Researcher: The target is an EscE/YscE/SsaE family type III secretion system needle protein co-chaperone from Pseudoalteromonas, possibly just one domain of it, and the binder is a nanobody.

Target sequence: MTVIDKITNQEQNTLLQNHLEQLKSGFNNDLNNGLAPQQYKETQAWIKAIDAAIKIIKSPKLQVLNP

Starting nanobody: QVQLVESGGGLVQAGGSLRLSCAASGFTISRSITWWYRQAPGKEREWVAAIISPGNAIWYADSVKGRFTISRDNAKNTVYLQMNSLKPEDTAVYYCNVLDVGTGGGNDNYWGQGTQVTVSA

The predicted pose of the binder on its target:
């Protein structure tokens, strides 16, 4: 594994993180525009899942994973 | 019992196509964030494609954009990766990773065992 390969992989992980953050921003906008109670609860669950996904992408353990 | 099983790998000539499957059991992919990752010998694991269910948010790594297509079949509880115009650089073990979305705030992260893709020059 070269330093260049690590930098390229980190850049791709950052792009995925940015995509997830954009999706989260859309869900936050939905909350701000008013939702029915079940839709509100569902949207909050997705925001929480997106935050968890970002932590997984940023985790050093992802780089060495064997489940 | 929870499992993710990847299949569809194999040996293919450059320019060829393969379709990978990631079949889930013990939980449903209808409420999930799913990634395909790959790892070539001596390299770090890199993400390739991601799909969010429900909805249709889909993203690709730059190296595969335009050649790979991720999709989902909720009835079969399976996520697919259609790989076209394969290159020797695509040679790797391909893994699916699924984050199961919980309504109570818990999230479960599952990985498959991987399926080998080998692209000959």
């Amino acid at each position: 594994m070269t330093v260049i390969d690590k930098i390229t992989n980190q850049e791709q992980n950052t792009l995925l993180q940015n995509h997830l953050e954009q999706l989260k921003s859309g869900f936050n906008n939905d909350l701000n525009n008013g939702l029915a109670p079940q839709q509100y609860k569902e949207t909050q669950a997705w925001i929480k899942a997106i935050d968890a996904a970002i932590k997984i992408i940023k985790s050093p353990k992802l780089q060495v994973l064997n489940p | 019992q929870v499992q993710l099983v990847e299949s569809g790998g194999g040996l293919v000539q450059a320019g060829g196509s393969l379709r990978l499957s990631c079949a889930a059991s013990g939980f449903t992919i209808s409420r999930s964030i799913t990634w395909w990752y790959r790892q070539a010998p001596g390299k770090e694991r890199e993400w390739v494609a991601a799909i969010i269910s429900p909805g249709n948010a889909i993203w690709y790594a730059d190296s595969v954009k335009g050649r790979f297509t991720i999709s989902r079949d909720n009835a079969k509880n399976t996520v697919y990766l259609q790989m076209n115009s394969l290159k020797p650089e695509d040679t790797a073990v391909y893994y699916c990773n699924v984050l199961d979305v919980g309504t109570g705030g818990g999230n479960d992260n599952y990985w498959g065992q991987g399926t080998q893709v080998t692209v000959s020059a």

How does the starting design sit?

Modeller: The structures and outcomes here are all computed rather than measured, so real binding may differ. Numbering runs sequentially along each chain, with no antibody scheme.

The nanobody lies against a largely helical, hydrophobic surface. From CDR1, Ile33 rests on the target's Trp46, Ala49 and Ile50, Trp35 meets its Leu16, Ala53 and Ile57, and Arg31 forms a salt bridge with its Glu42. From CDR2, Ile52 and Pro54 also reach the target's Trp46, while Trp59 covers its His19 and Leu20. CDR3 places Leu99 and Val101 on an alanine-rich stretch of target helix. The framework takes part too, with hydrogen bonds to the target's Met1, Asn9 and Gln12.

Researcher: What happens with Ser53 to Ile, Trp59 to His and Leu99 to Phe together in the binder?

Modeller: That variant underperforms in silico, so the starting design remains the baseline. It has no reliable placement on the target, leaving only the old contacts to go on. Ser53 just grazes the target's Trp46, Trp59 covers its His19 and Leu20, and Leu99 lies on its Ala52, Ala53 and Ile56. A smaller, more polar histidine might cover less surface, but no single mutation can be blamed.

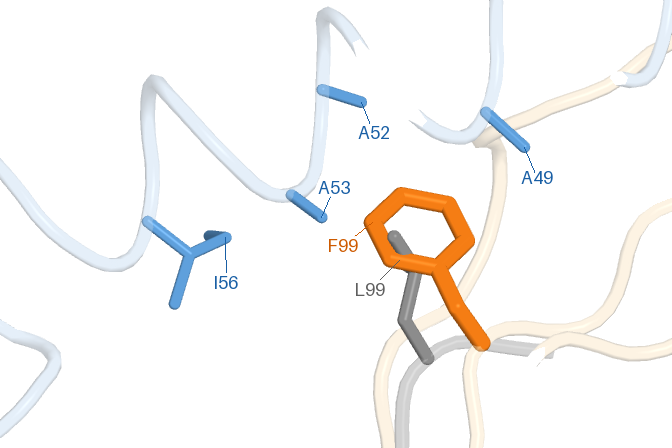
The binder's Leu99 to Phe near the target's Ala49, Ala52, Ala53 and Ile56, with the old side chain in gray, the new one in orange and target residues in blue. Each close-up shows one of several predicted models, with close polar atoms joined by dashes; the text follows the consensus of the predictions, so the two can differ.

Researcher: And the binder's Pro54 to Val, Trp59 to Tyr and Leu99 to Met?

Modeller: The predicted effect is negative, and the baseline stays. Again the binding arrangement is too uncertain to read. All three original residues sit on the target, Pro54 on Trp46 and the others as just described. Both variants so far replace the binder's Trp59 and Leu99, which hints that one or both matter.

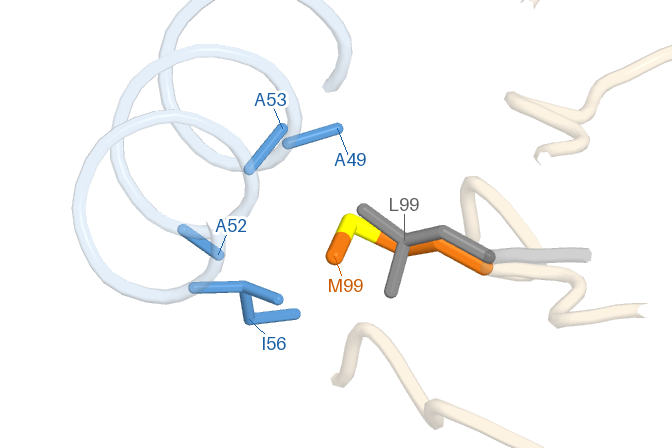
The binder's Leu99 to Met, with the target's Ala49, Ala52, Ala53 and Ile56.

Researcher: What about Pro54 to Arg alone, in the binder's CDR2?

Modeller: It is predicted to boost binding by a large margin and becomes the baseline. Proline reaches only the target's Trp46. Arginine keeps that contact, extends to the target's Phe27 and Thr43, and hydrogen bonds to the threonine. The likely advantage is a long side chain that can lie against aromatic rings while its tip donates a hydrogen bond.

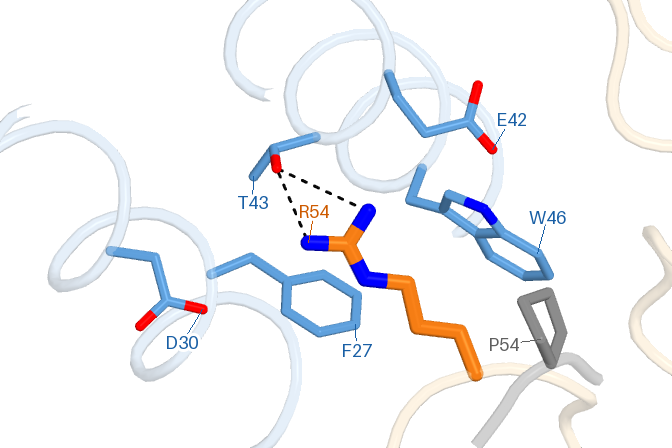
The binder's Pro54 to Arg, with the target's Phe27, Asp30, Glu42, Thr43 and Trp46.

Researcher: How does Val101 to Leu in the binder's CDR3 fare?

Modeller: The predicted effect is neutral, so valine stays. Both side chains lie on the target's Ala45, Trp46 and Ala49, and the extra carbon finds no new partner. Elsewhere the binder's Trp35 loses touch with the target's Ile56. Either aliphatic residue seems adequate here.

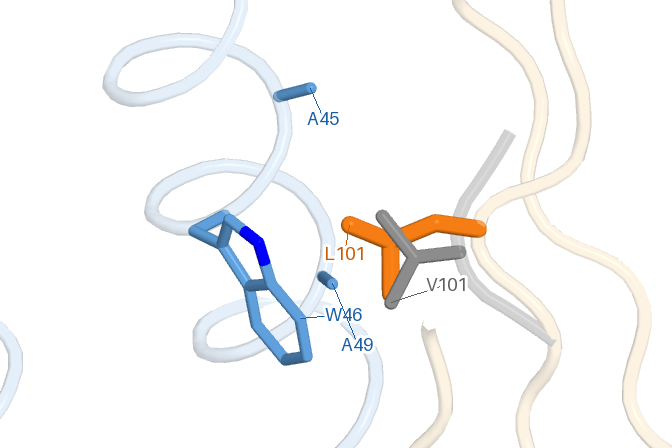
The binder's Val101 to Leu, with the target's Ala45, Trp46 and Ala49.

Researcher: And the binder's Leu99 to Phe by itself?

Modeller: It is computed to be unfavorable and is not kept. In this baseline leucine sits on the target's Ala49, Ala52 and Ala53, and phenylalanine trades Ala53 for Ile56. The binder's Trp47 leaves the target's Gln12, giving up a hydrogen bond, and moves onto its Ile56 and Ile57. The binder's Trp35 loses the target's Ile56, while Arg45 gains a hydrogen bond to the backbone of the target's Ser59. In these surroundings, the larger ring may be shifting the whole nanobody.

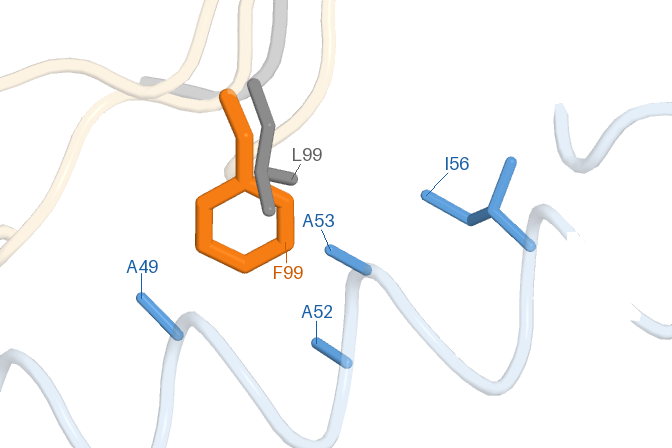
The binder's Leu99 to Phe, with the target's Ala49, Ala52, Ala53 and Ile56.

Researcher: What does Ala57 to Pro do in the binder's CDR2?

Modeller: This variant outperforms the baseline in silico and replaces it. Alanine hardly reaches the target's Leu23, whereas the proline ring settles against it. The binder's Trp35 also moves from the target's Ile56 to Ile57, and its Lys43 picks up the target's Met1. Proline adds nonpolar surface and restricts the backbone, and either could explain the gain.

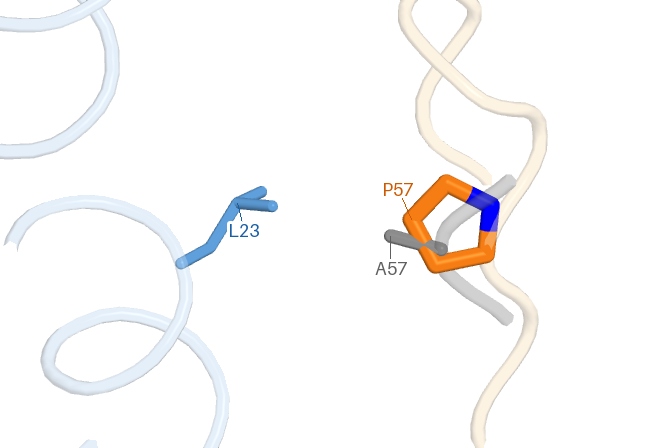
The binder's Ala57 to Pro, with the target's Leu23.

Researcher: Suppose the binder takes Ser32 to Pro, Ile33 to Asp and Gly105 to Asp.

Modeller: The combination is predicted to diminish binding sharply and is dropped. No dependable complex emerges. In the baseline, Ser32 and Gly105 only brush the target's Trp46 and Lys48 respectively, but Ile33 nestles against its Trp46, Ala49 and Ile50. Burying a charged aspartate there would be costly, which makes it the natural suspect, though proline could also distort CDR1.

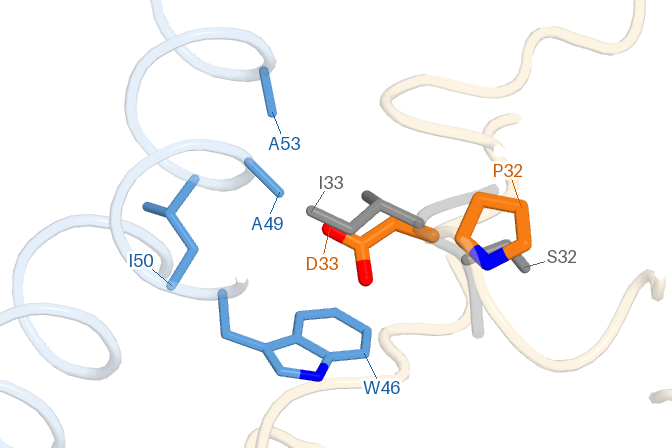
The binder's Ile33 to Asp and Ser32 to Pro, laid onto the earlier design's pose, with the target's Trp46, Ala49, Ile50 and Ala53.

Researcher: How about the binder's Arg54 to Tyr?

Modeller: Tyrosine underperforms in silico, so arginine stays. The ring still lies against the target's Phe27 and Trp46, but the hydrogen bond to its Thr43 is gone. That suggests reaching the aromatics is only part of arginine's value, and its charged, hydrogen-bonding tip matters too.

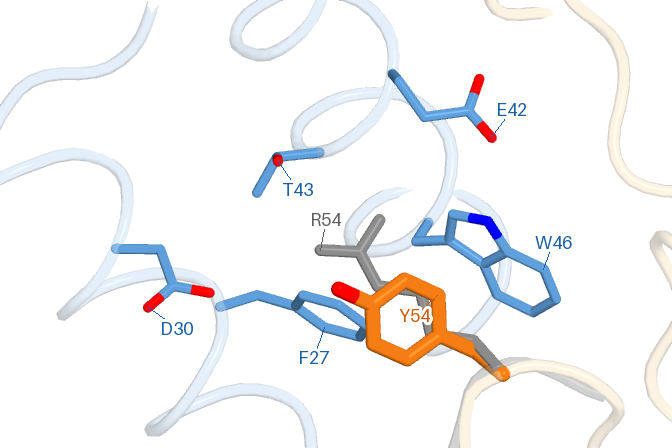
The binder's Arg54 to Tyr, with the target's Phe27, Asp30, Glu42, Thr43 and Trp46.

Researcher: What does Leu99 to Phe do now that the binder carries Pro57?

Modeller: The predicted effect is strongly negative, and leucine remains. Phenylalanine keeps the target's Ala49 and Ala52 but loses its Ala53. The binder's Lys43 comes away from the target's Met1, while Arg54 gains packing against the target's Thr43. These modest changes don't account for so large a drop.

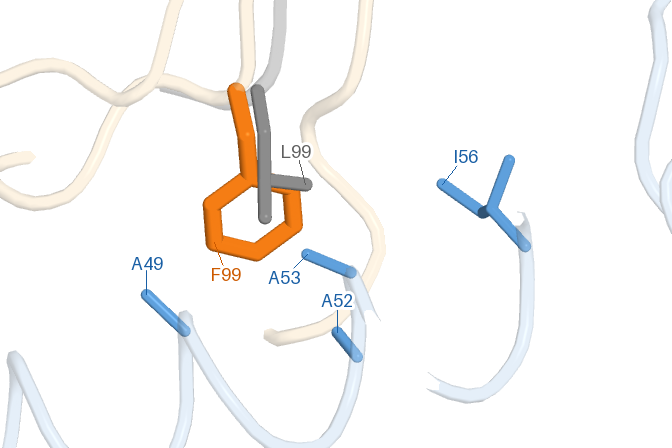
The binder's Leu99 to Phe, with the target's Ala49, Ala52, Ala53 and Ile56.

Researcher: And Arg31 to Ser, Arg54 to Pro and Asp108 to Glu together in the binder?

Modeller: They are computed to be very unfavorable, and none is kept. Ser31 gives up the salt bridge to the target's Glu42 and merely skims its Trp46. Pro54 holds the target's Trp46 but loses its Phe27 and the hydrogen bond to Thr43. Binder position 108 has no lasting contact either way. Undoing the earlier gain at position 54 is probably much of the cause, but this variant can't separate the effects.

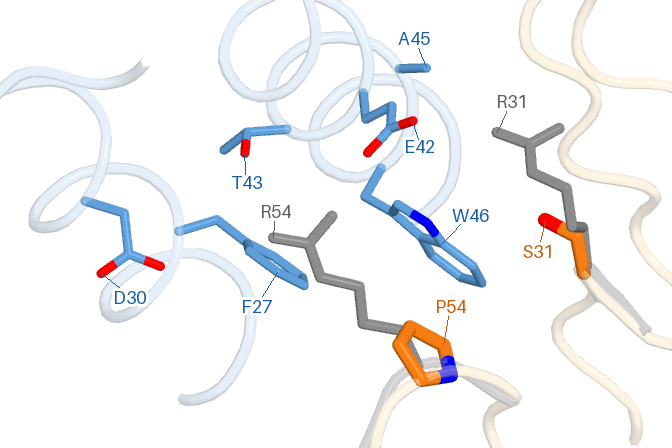
The binder's Arg54 to Pro and Arg31 to Ser, with the target's Phe27, Glu42, Thr43 and Trp46.

Researcher: What about Tyr110 to Phe in the binder's CDR3?

Modeller: It performs on a par with the baseline in silico, so tyrosine stays. Neither ring engages the target consistently, so removing the hydroxyl presumably costs the interface nothing.

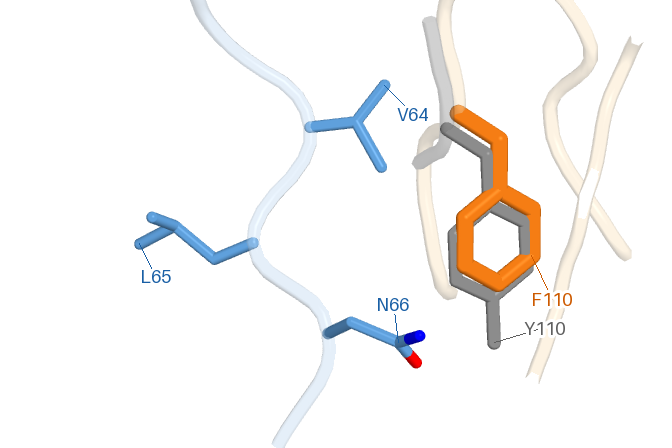
The binder's Tyr110 to Phe, with the target's Val64, Leu65 and Asn66.

Researcher: And Asn107 to Trp, in the same loop?

Modeller: Predicted binding is essentially unchanged, and the mutation is left out. The binder's asparagine touches the target's Ala49, and tryptophan touches its Ala52 instead, while the binder's Trp47 loses the target's Asn13. The much larger side chain appears to exchange one small contact for another.

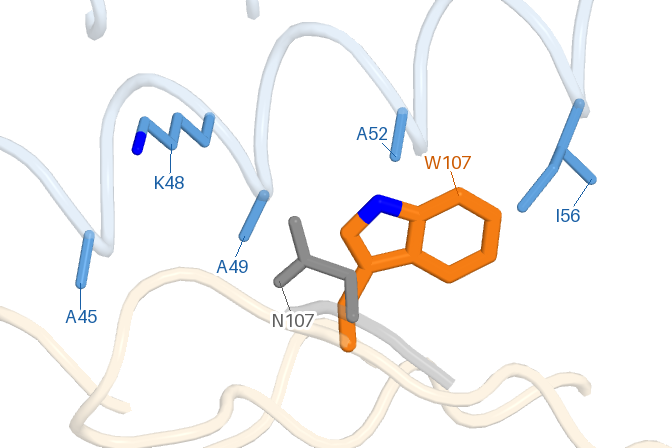
The binder's Asn107 to Trp, with the target's Ala45, Lys48, Ala49, Ala52 and Ile56.

Researcher: How does the binder do with Trp35 to Leu, Asp100 to Val and Asn107 to Gln?

Modeller: The set is computed to be favorable, and all three enter the baseline. Leu35 keeps the target's Ile57 but gives up the tryptophan's contact with its Ala53. Gln107 moves from the target's Ala49 to Ala52, and binder position 100 stays clear of the target with either residue. The binder's Asn109 also loses the target's Ile56. The contacts don't explain the gain. A smaller residue at position 35 might ease crowding, but no mutation here can claim the credit alone.

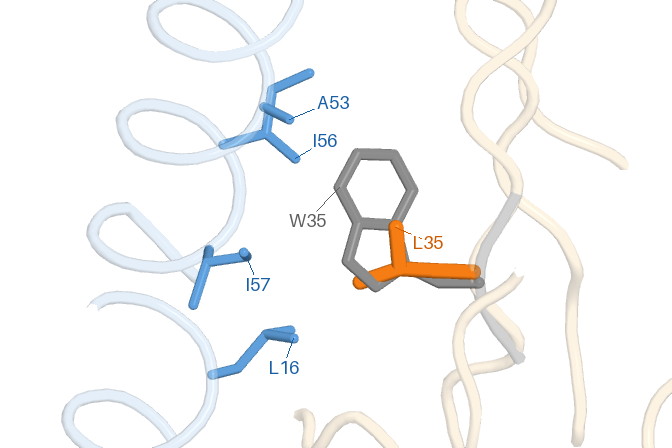
The binder's Trp35 to Leu, with the target's Leu16, Ala53, Ile56 and Ile57.

Researcher: What comes of Gly102 to Ser in the binder's CDR3?

Modeller: It is computed to be neutral, and glycine stays. Both residues only skirt the target's Ala45, so the added hydroxyl seems to have no partner.

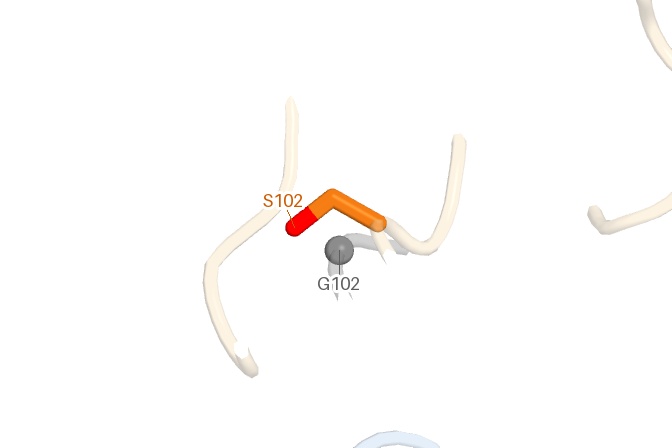
The binder's Gly102 to Ser, with no target residue close enough to be drawn.

Researcher: And the binder's Arg31 to Ser on its own?

Modeller: The predicted effect is negligible, so the baseline keeps arginine. The salt bridge to the target's Glu42 disappears, leaving serine at the fringe of its Trp46, and the binder's Leu99 slides from the target's Ala49 to Ile56. The bridge looks dispensable here, perhaps because water competes for both charges. That points further toward position 54 as the cause of the earlier drop, although the baseline has changed since.

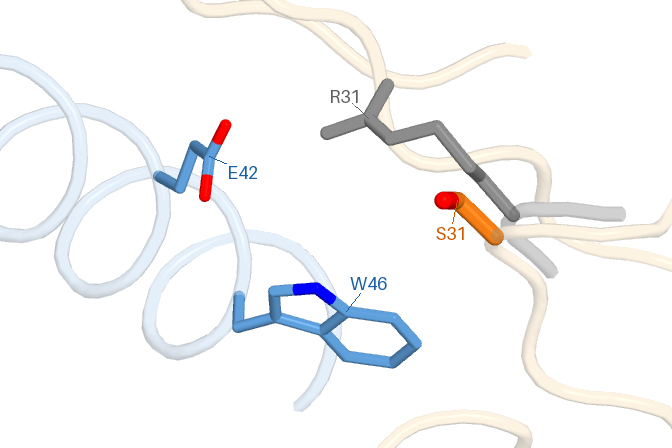
The binder's Arg31 to Ser, with the target's Glu42 and Trp46.

Researcher: What does the binder's Leu99 to Phe do on this baseline?

Modeller: Here it matches the baseline in silico, and leucine is retained. Leucine lies on the target's Ala49 and Ala52, whereas phenylalanine lies on its Ala52, Ala53 and Ile56. In exchange, the binder's Ile33, Val101 and Gln107 lose the target's Ala53, Ala49 and Ala52, respectively. Both earlier single Phe99 variants had the bulky Trp35 on the same helix, so Leu35 may leave room for the ring, though positions 100 and 107 also differ.

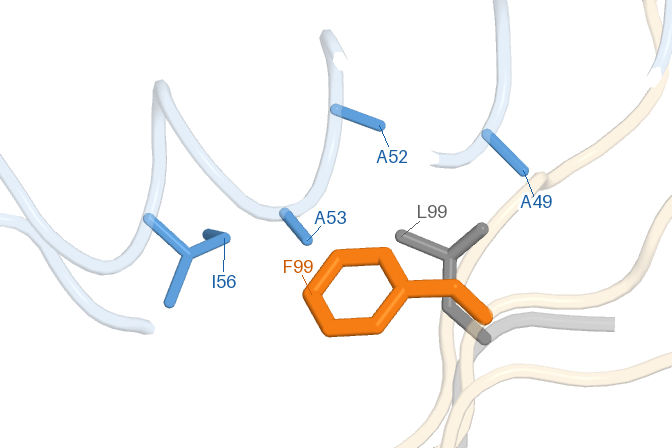
The binder's Leu99 to Phe, with the target's Ala49, Ala52, Ala53 and Ile56.

Researcher: And the binder's Gly102 to Trp?

Modeller: It makes no appreciable difference to predicted binding and is not adopted. Glycine's faint brush with the target's Ala45 gives way to no persistent contact at all. With serine also neutral, this position probably faces away from the interface.

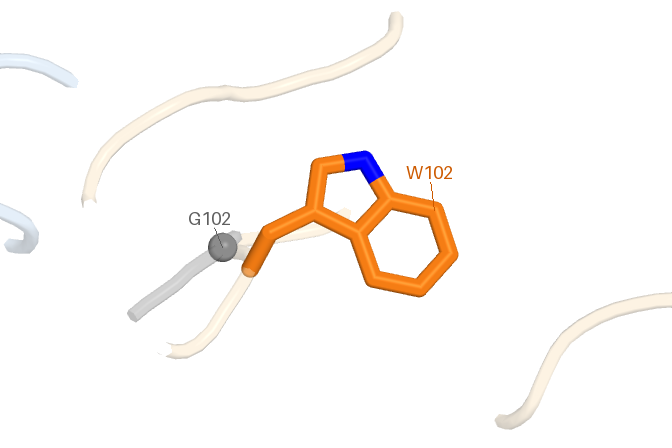
The binder's Gly102 to Trp, with no target residue close enough to be drawn.

Researcher: Which design comes out best overall?

Modeller: The one carrying Trp35 to Leu, Pro54 to Arg, Ala57 to Pro, Asp100 to Val and Asn107 to Gln. It far outperforms the starting nanobody in silico, and its interface is predicted with confidence.

Its sequence: QVQLVESGGGLVQAGGSLRLSCAASGFTISRSITLWYRQAPGKEREWVAAIISRGNPIWYADSVKGRFTISRDNAKNTVYLQMNSLKPEDTAVYYCNVLVVGTGGGQDNYWGQGTQVTVSA

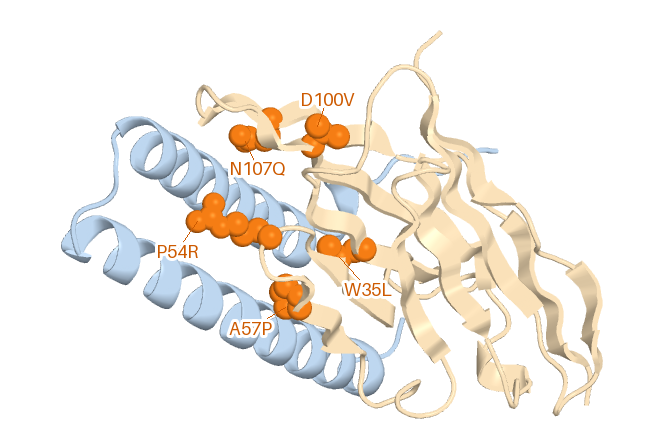
The whole final complex, with the target in pale blue, the binder in pale orange and the side chains that differ from the start as orange spheres.

Researcher: So what does this target want from a binder?

Modeller: The predictions favor nonpolar cover for the target's Trp46 and the helix face running through Ala49, Ala52 and Ala53 to Ile57, supplied by the binder's Ile33, Leu35, Ile52, Leu99 and Val101. At binder position 54 they favor arginine, which spans the target's Phe27 and Trp46 and hydrogen bonds to its Thr43. Proline is preferred to alanine at binder position 57, although its contact with the target's Leu23 is not evident in the final model. The binder's Trp59 covers the target's Leu16, His19 and Leu20, while framework residues including Glu44, Arg45, Trp47 and Asp62 hold the target's Asn9 and Gln12.

The predictions argue against proline or tyrosine at binder position 54, and against phenylalanine at 99 while Trp35 is present. More tentatively, since those mutations came in groups, they discourage a charge at 33 or replacing Trp59. The substitutions tried singly at binder positions 31, 101, 102, 107 and 110 change little, so extra bulk alone is not expected to help.